The surface this binder covers is a largely helical face of a peptidoglycan binding-like domain-containing protein from Azospirillum. It offers a patch of nonpolar side chains, with acidic residues around the rim.

The target sequence is: MNRRLLPALTGAMLCGSLLLATPAFAACETDNLPDEMRLAFISGAQEALNEHGFNAGPVDGKMGSRTRTAIRSYQRAAKLPVDGCATQGLLDHLNFSQPKIYGPGKRR

The starting design, a minibinder of 93 residues, is: SLEEKIEEALEAIDELMEALENGSEEEKREKKRKFAEALAELEEEIHIEGPMSPEVIQLIQFMRVLQRAVRKHSDEILMKVLEYLKEEVEELR

Modelled complex:
């Protein structure tokens, strides 16, 4: 049997493991919340990140790659754990920490 | 009392929803301020005399996000979450 079928099946299992186990295990604690609660966490993060110049994309409550990248950029700048999650801790930091941390998109 | 704070929160939710649909930007800002205050007071009252089931703890976290960041949400998103929040607060009765 061709090795390409075995690597493709192994790759599919690794992708399947990543889809079933790794993304779920690396998923944010807020992913298990009701949809409306998760919407509030994500959209709140998107708006605050955009206000701080981190370009999280549209404020739609969807955890897309742009939003996740913006979260990680803020966490890195703020010396927080870089997990890409829109948690309450992230929102509290964005909204209330001093001094304010601004991204490259905010020149004010 | 818990019952008083529940009713105050429900009233603030209804007033904010009405302002989001029909109000000026100034009215929206005022109702958002009163909403955040009402939720903060309800949260404090729940800690004093309310139940602390997992569902109530989750509701407190939801309320905390909203009371602290209500001005950060779009009106469309806020309407959706307020409708859900109203049902959850009514269950505290």
């Amino acid at each position: 049997m061709n090795r390409r079928l075995l690597p493709a099946l192994t790759g599919a299992m690794l992708c399947g493991s990543l889809l079933l186990a790794t993304p779920a295990f690396a998923a944010c604690e807020t992913d298990n919340l009701p949809d409306e609660m998760r919407l509030a966490f994500i959209s709140g993060a998107q708006e605050a990140l955009n206000e701080h110049g981190f370009n999280a994309g549209p404020v739609d409550g969807k955890m897309g790659s742009r939003t996740r990248t913006a979260i990680r950029s803020y966490q890195r700048a703020a010396k927080l754990p870089v997990d890409g999650c829109a948690t309450q801790g992230l929102l509290d930091h964005l909204n209330f920490s001093q001094p304010k941390i601004y991204g490259p998109g905010k020149r004010r | 009392s818990l019952e008083e704070k529940i009713e105050e929160a429900l009233e603030a939710i209804d007033e904010l929803m009405e302002a989001l649909e029909n109000g000026s930007e100034e009215e929206k800002r005022e109702k958002k301020r009163k909403f955040a205050e009402a939720l903060a007071e309800l949260e404090e009252e729940i800690h004093i005399e309310g139940p602390m089931s997992p569902e109530v703890i989750q509701l407190i976290q939801f309320m905390r996000v909203l009371q602290r960041a209500v001005r950060k949400h779009s009106d469309e998103i806020l309407m959706k979450v307020l409708e859900y929040l109203k049902e959850e607060v009514e269950e505290l009765r």

Every structure and outcome here is a model's prediction, plausible but untested by experiment.

At the start, the binder's third helix lays Q58, F62 and V65 across target L33, M37, A40, F41 and L91, while its fourth helix covers a neighbouring strip around target E36 and L39. Each trial alters the best design so far, which we call the parent.

We begin with E44I and Y84F, which leave predicted binding about the same. Binder position 44 is off the interface, and F84 covers target P34, E36 and M37 just as the tyrosine does, suggesting that the hydroxyl adds little. We keep the parent.

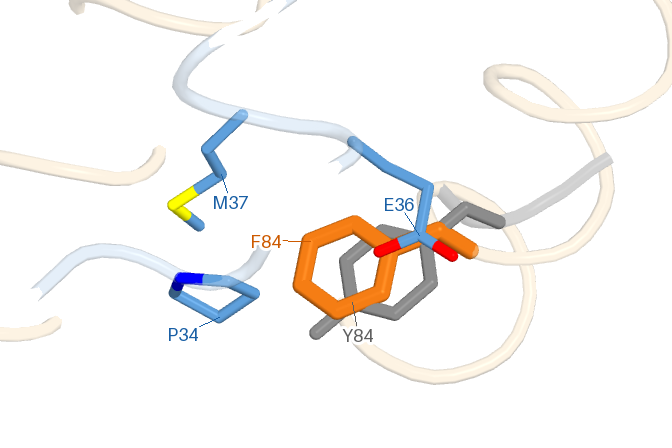
Y84F is shown with the old side chain gray, the new one orange, and target P34, E36 and M37 blue. In every panel, a dashed line is a polar contact in that particular model; the text goes by what most predictions agree on, which may be fewer bonds.

Next come Q58L, K72H and I77L, and the model finds binding about as likely as before. The binder shifts, and L58 adds target F41 to its neighbours. However, H72 trades a salt bridge with target E51 for a hydrogen bond to E47, and L77 loses target S43 and V59. Gains and losses may cancel, and the parent stays.

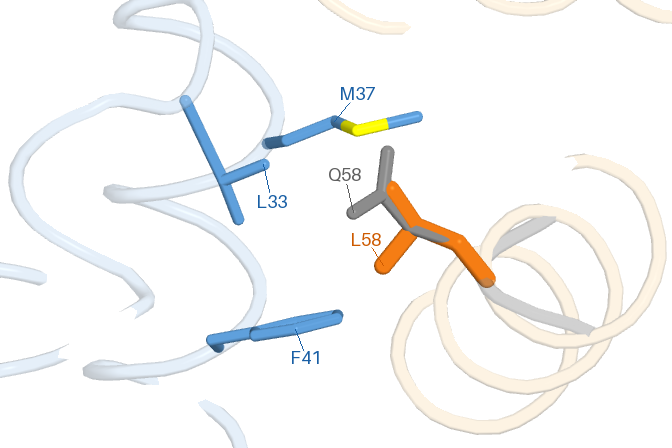
Q58L appears beside target L33, M37 and F41, with the old binder laid onto the new pose.

The combination of A69K, K72R and I77S is predicted to impair binding. The model cannot place this variant reliably, so we have only the old contacts to go on. Binder I77 rests against target L39, S43 and V59, and a small, polar serine may fill that space poorly.

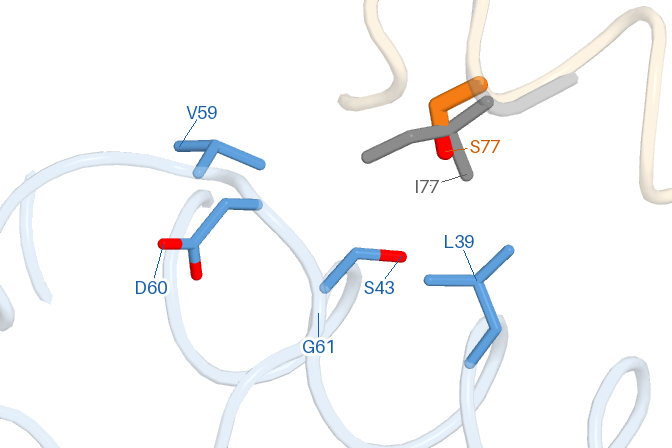
I77S is overlaid on the parent's pose, near target L39, S43 and V59.

With F62M, K72R and I77L, we get a poorer predicted binder. Its placement is again uncertain. Losing the ring of binder F62 over target M37 and A40 could matter, although this trial and the previous one also both alter positions 72 and 77.

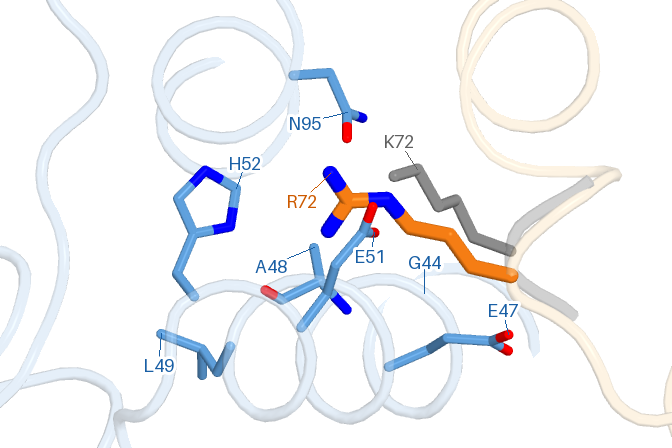
K72R is overlaid on the parent's pose, among target residues including E47 and E51.

Now take R68A, R71K and Y84F, which make no clear difference to expected binding. Alanine gives up binder R68's salt bridge to target D92, so that pairing looks dispensable. Binder position 71 is marginal either way, and F84 keeps the tyrosine's contacts. None of these is adopted.

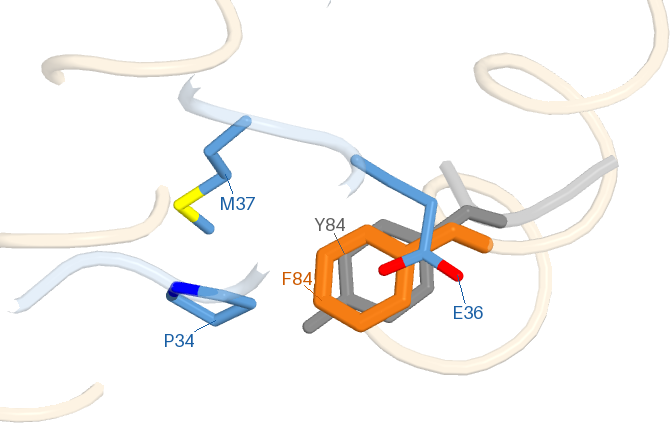
Y84F is seen against target P34, E36 and M37.

A69P, K72R and E88Q together are predicted to improve binding, and this becomes the parent. The contacts do not explain it. Binder P69 only grazes target E47, R72 loses the lysine's salt bridge to target E51, and the binder's Q88 finds no lasting partner.

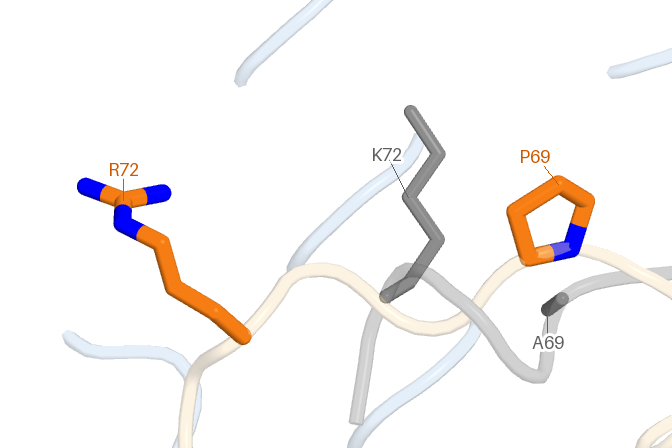
K72R and A69P are shown with the old binder laid onto the new pose, and no target residue close enough to draw.

On this parent, Q61V, V65E and L66F are predicted to destabilize the complex. No dependable arrangement emerges. In the parent, Q61 and L66 only skim the target, whereas V65 nestles among target A40, F41 and L91. Burying a charge in that nonpolar spot is the likeliest cost.

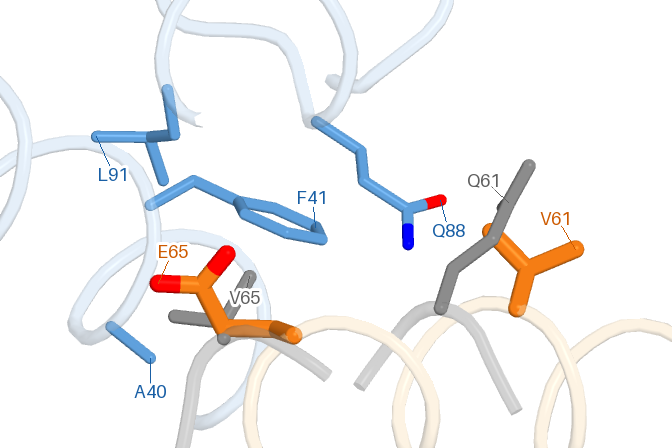
V65E and Q61V are drawn with target A40, F41, Q88 and L91.

The pair V70Y and V81P gives a better predicted binder, and we carry both forward. Binder position 70 still just brushes target E47, while P81 meets target L39 as well as A40. Proline often strains a helix, but its compact ring may fit here.

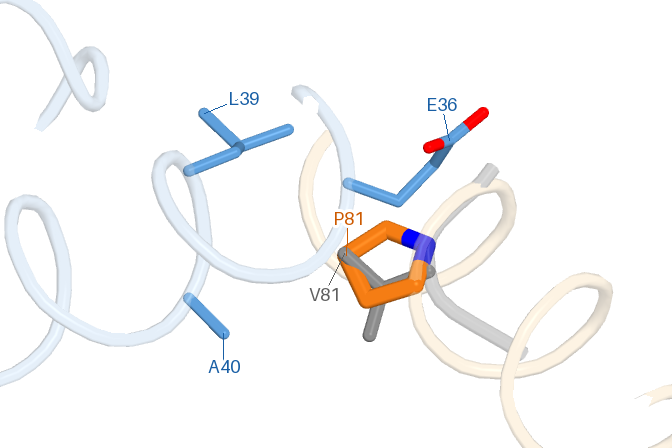
V81P sits beside target E36, L39 and A40.

Add R68I, K80R and Y84F, and the design is expected to be a stronger binder, so it takes over as parent. Binder I68 gives up the salt bridge to target D92 and lies against N95 and F96. R80 forms a salt bridge with target E36, which the lysine hardly reaches, and F84 keeps the same neighbours. Both the new charge pair and the nonpolar contact may contribute.

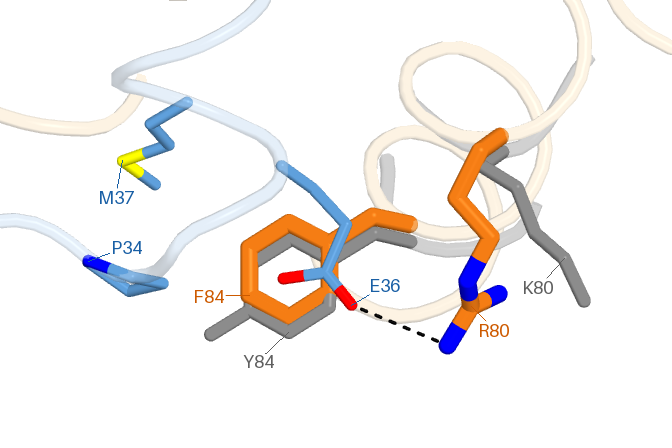
Y84F and K80R are shown with target P34, E36 and M37.

The next trial combines E44I, P69N and R72K, and is less likely to bind, by the model. Binder N69 gains a hydrogen bond to the backbone of target A40, and I44 stays off the interface. In the current parent, R72 does reach target E47 and E51. Lysine keeps the E51 salt bridge, but backbone hydrogen bonds linking binder positions 72 and 73 to E47 disappear, which may cost something in this setting.

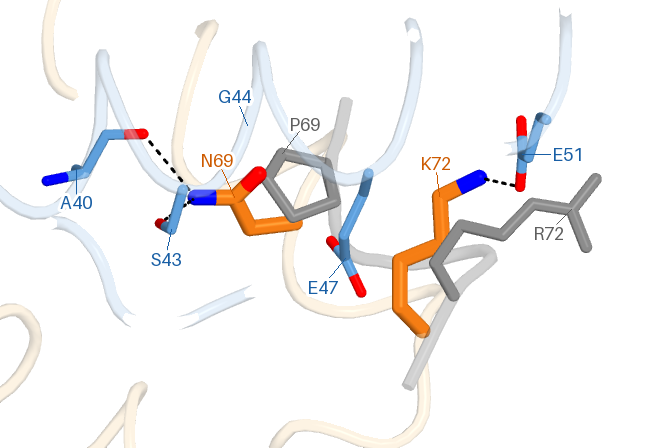
R72K and P69N face target A40, G44, E47 and E51.

I48R, H73F and E87K are predicted to impair binding. Of these binder positions, only 73 meets the target. Phenylalanine lies against target S43 and G44 but loses the histidine's backbone hydrogen bond with E47, and binder I77 slips off target L39 and D60. The larger ring may unsettle this edge.

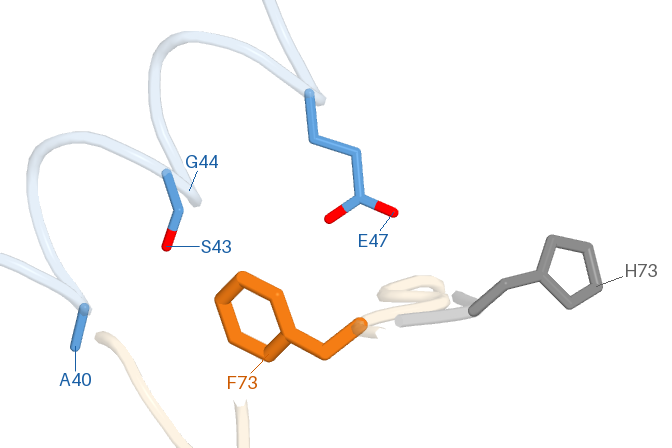
H73F appears near target S43, G44 and E47, with the old binder laid onto the new pose.

L10I, Y70I and R93Q yield a poorer predicted binder. None of the three holds a contact with the target, before or after. Binder R72 loses its backbone hydrogen bond with target E47, but any link to these changes would be indirect.

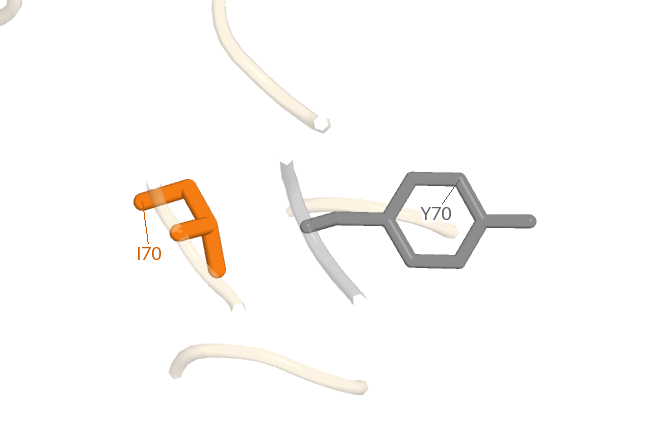
Y70I is shown with no target residue near enough to draw.

With Q58Y, F62L and R71S, we expect a much weaker binder. Y58 keeps target L33 and M37, but L62 no longer reaches target A40. Binder S71 gains a hydrogen bond to target E47, while R72 and H73 lose theirs, and the salt bridge to target E51 goes too. A thinner core and a disrupted rim could both be responsible.

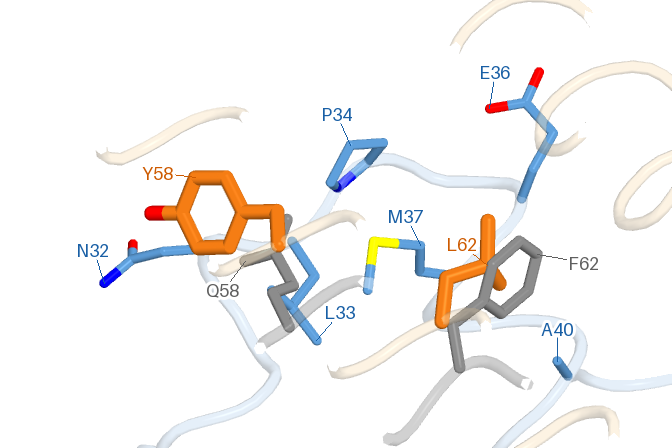
Q58Y and F62L are drawn among target residues including L33, M37 and A40.

P69N, H73L and P81L are predicted to destabilize the complex. Binder N69 settles against target G44, and L81 adds target E36. But L73 makes only glancing contact with target S43, and binder positions 72 and 73 lose their backbone hydrogen bonds with target E47. The added packing apparently fails to compensate.

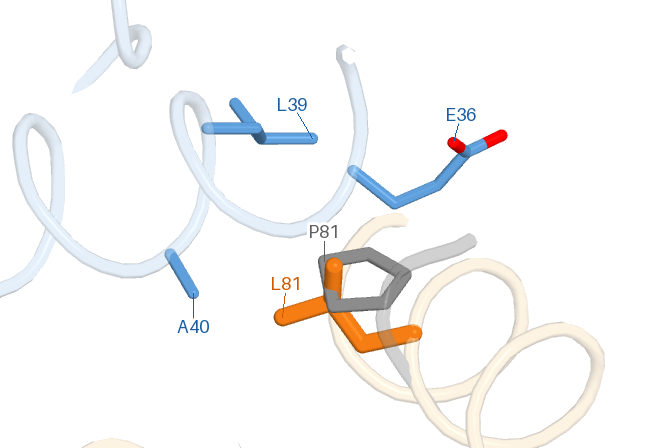
P81L lies next to target E36, L39 and A40.

Then come P69N, Y70I and R72K, which make binding more likely, by the model, and give us a new parent. Binder N69 hydrogen bonds to the backbone of target A40, as proline cannot, and K72 keeps the salt bridge to target E51. Binder H73 exchanges its bond with target E47 for one with S43, and Q61 meets target Q88.

Notice that P69N and R72K fare worse alongside E44I, and so does Y70I alongside L10I and R93Q. Since neither binder position 44 nor 70 engages the target, the benefit seems to depend on the combination, perhaps through how H73 is seated.

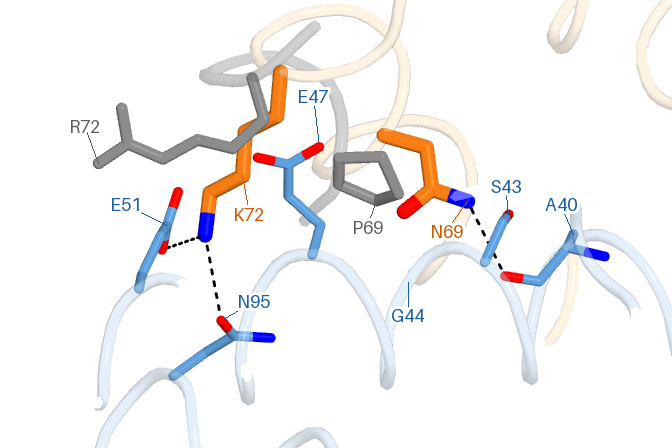
R72K and P69N are seen with target A40, S43, E47 and E51.

V56I, H73Y and P81A are predicted to impair binding greatly. Tyrosine bonds to the backbone of target A40, binder N69 loses its own bond there, and the histidine's hydrogen bonds to target S43 vanish. I56 and A81 hold no target contact. Plausibly, the tyrosine displaces a well-matched polar network.

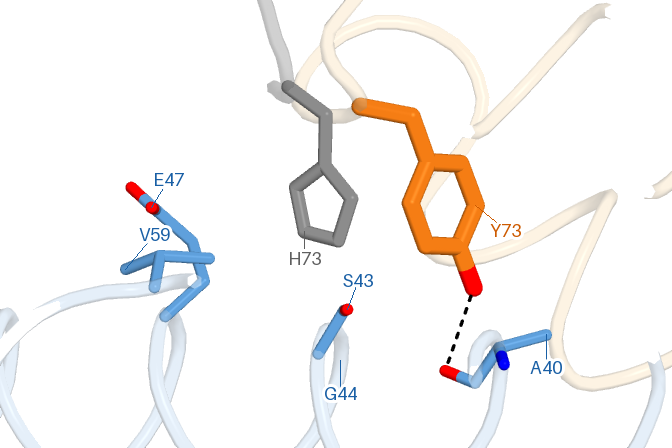
H73Y is shown among target A40, S43, G44, E47 and V59.

Q61Y, F62L and R80D make a far poorer predicted binder. Y61 still meets target Q88, but L62 again falls short of target A40. D80 removes the salt bridge to target E36 and puts a negative charge near that acid. Either loss could account for much of the drop.

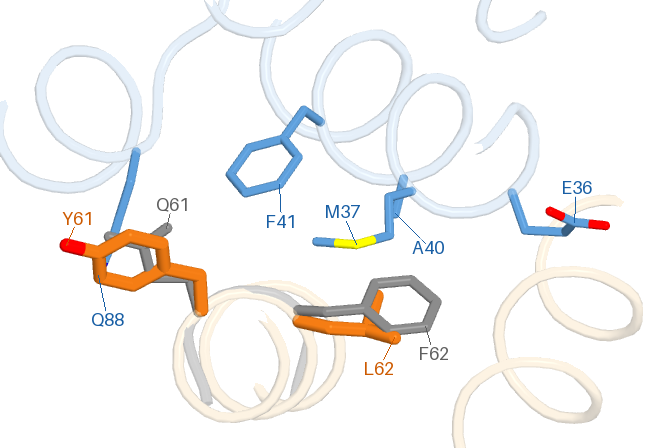
F62L and Q61Y appear with target M37, A40, F41 and Q88.

After L10I, E11K and P54E, predicted binding is essentially unchanged, and the parent stays. All three binder positions lie off the interface, which fits that result. Elsewhere, binder F62 picks up target E36 while Q58 loses target M37.

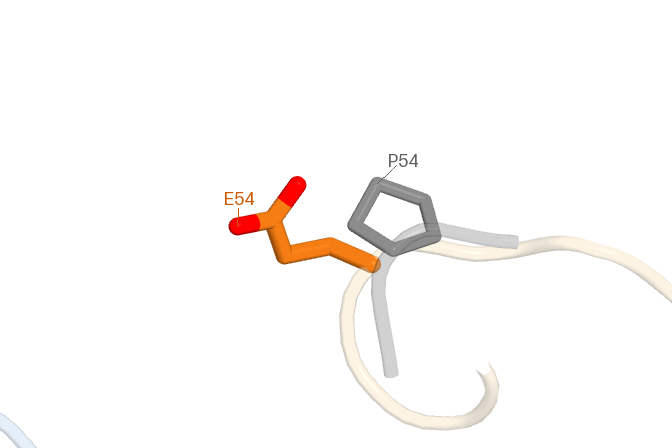
P54E is shown without any target residue in drawing range.

I6V, H73F and E83K leave the complex about as stable in the model, and are not kept. Only binder position 73 touches the target. Its new ring covers target S43, G44 and V59, perhaps offsetting the hydrogen bonds lost from H73 and N69. H73F belongs to a poorer variant on the earlier parent, so context appears to matter.

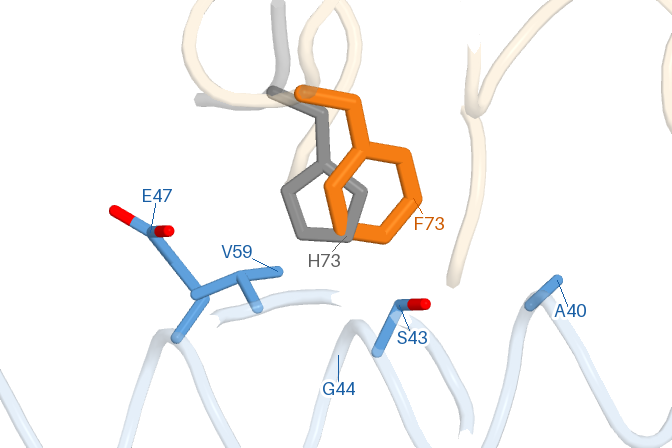
H73F is drawn beside target S43, G44 and V59.

The best design overall is therefore the one made with P69N, Y70I and R72K, a far better predicted binder than the start, with a confidently modelled interface. Relative to the start it carries R68I, A69N, V70I, K80R, V81P, Y84F and E88Q, with position 72 back at lysine.

Its sequence is: SLEEKIEEALEAIDELMEALENGSEEEKREKKRKFAEALAELEEEIHIEGPMSPEVIQLIQFMRVLQINIRKHSDEILMRPLEFLKEQVEELR

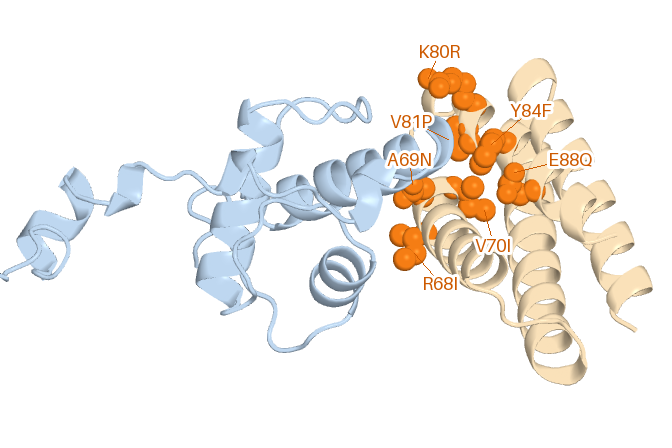
The final complex has the target in pale blue and the binder in pale orange, with side chains that differ from the start as orange spheres.

So what does this target want? The predictions favor a nonpolar centre, with binder F62 spanning target M37 and A40, and V65 against target A40, F41 and L91. Around it they favor an aromatic ring at binder position 84 over target P34, E36 and M37, and they accept isoleucine at 68 against target F96.

At the rim, they favor positive side chains at binder positions 72 and 80, paired with target E51 and E36. Binder N69 and H73 supply hydrogen bonds to the target's A40 backbone and S43, while I77 covers target L39.

The changes come in groups, so blame is tentative, but the predictions argue against shrinking the binder's F62, putting an acid at 65 or 80, using serine at 77, or placing tyrosine or leucine at 73.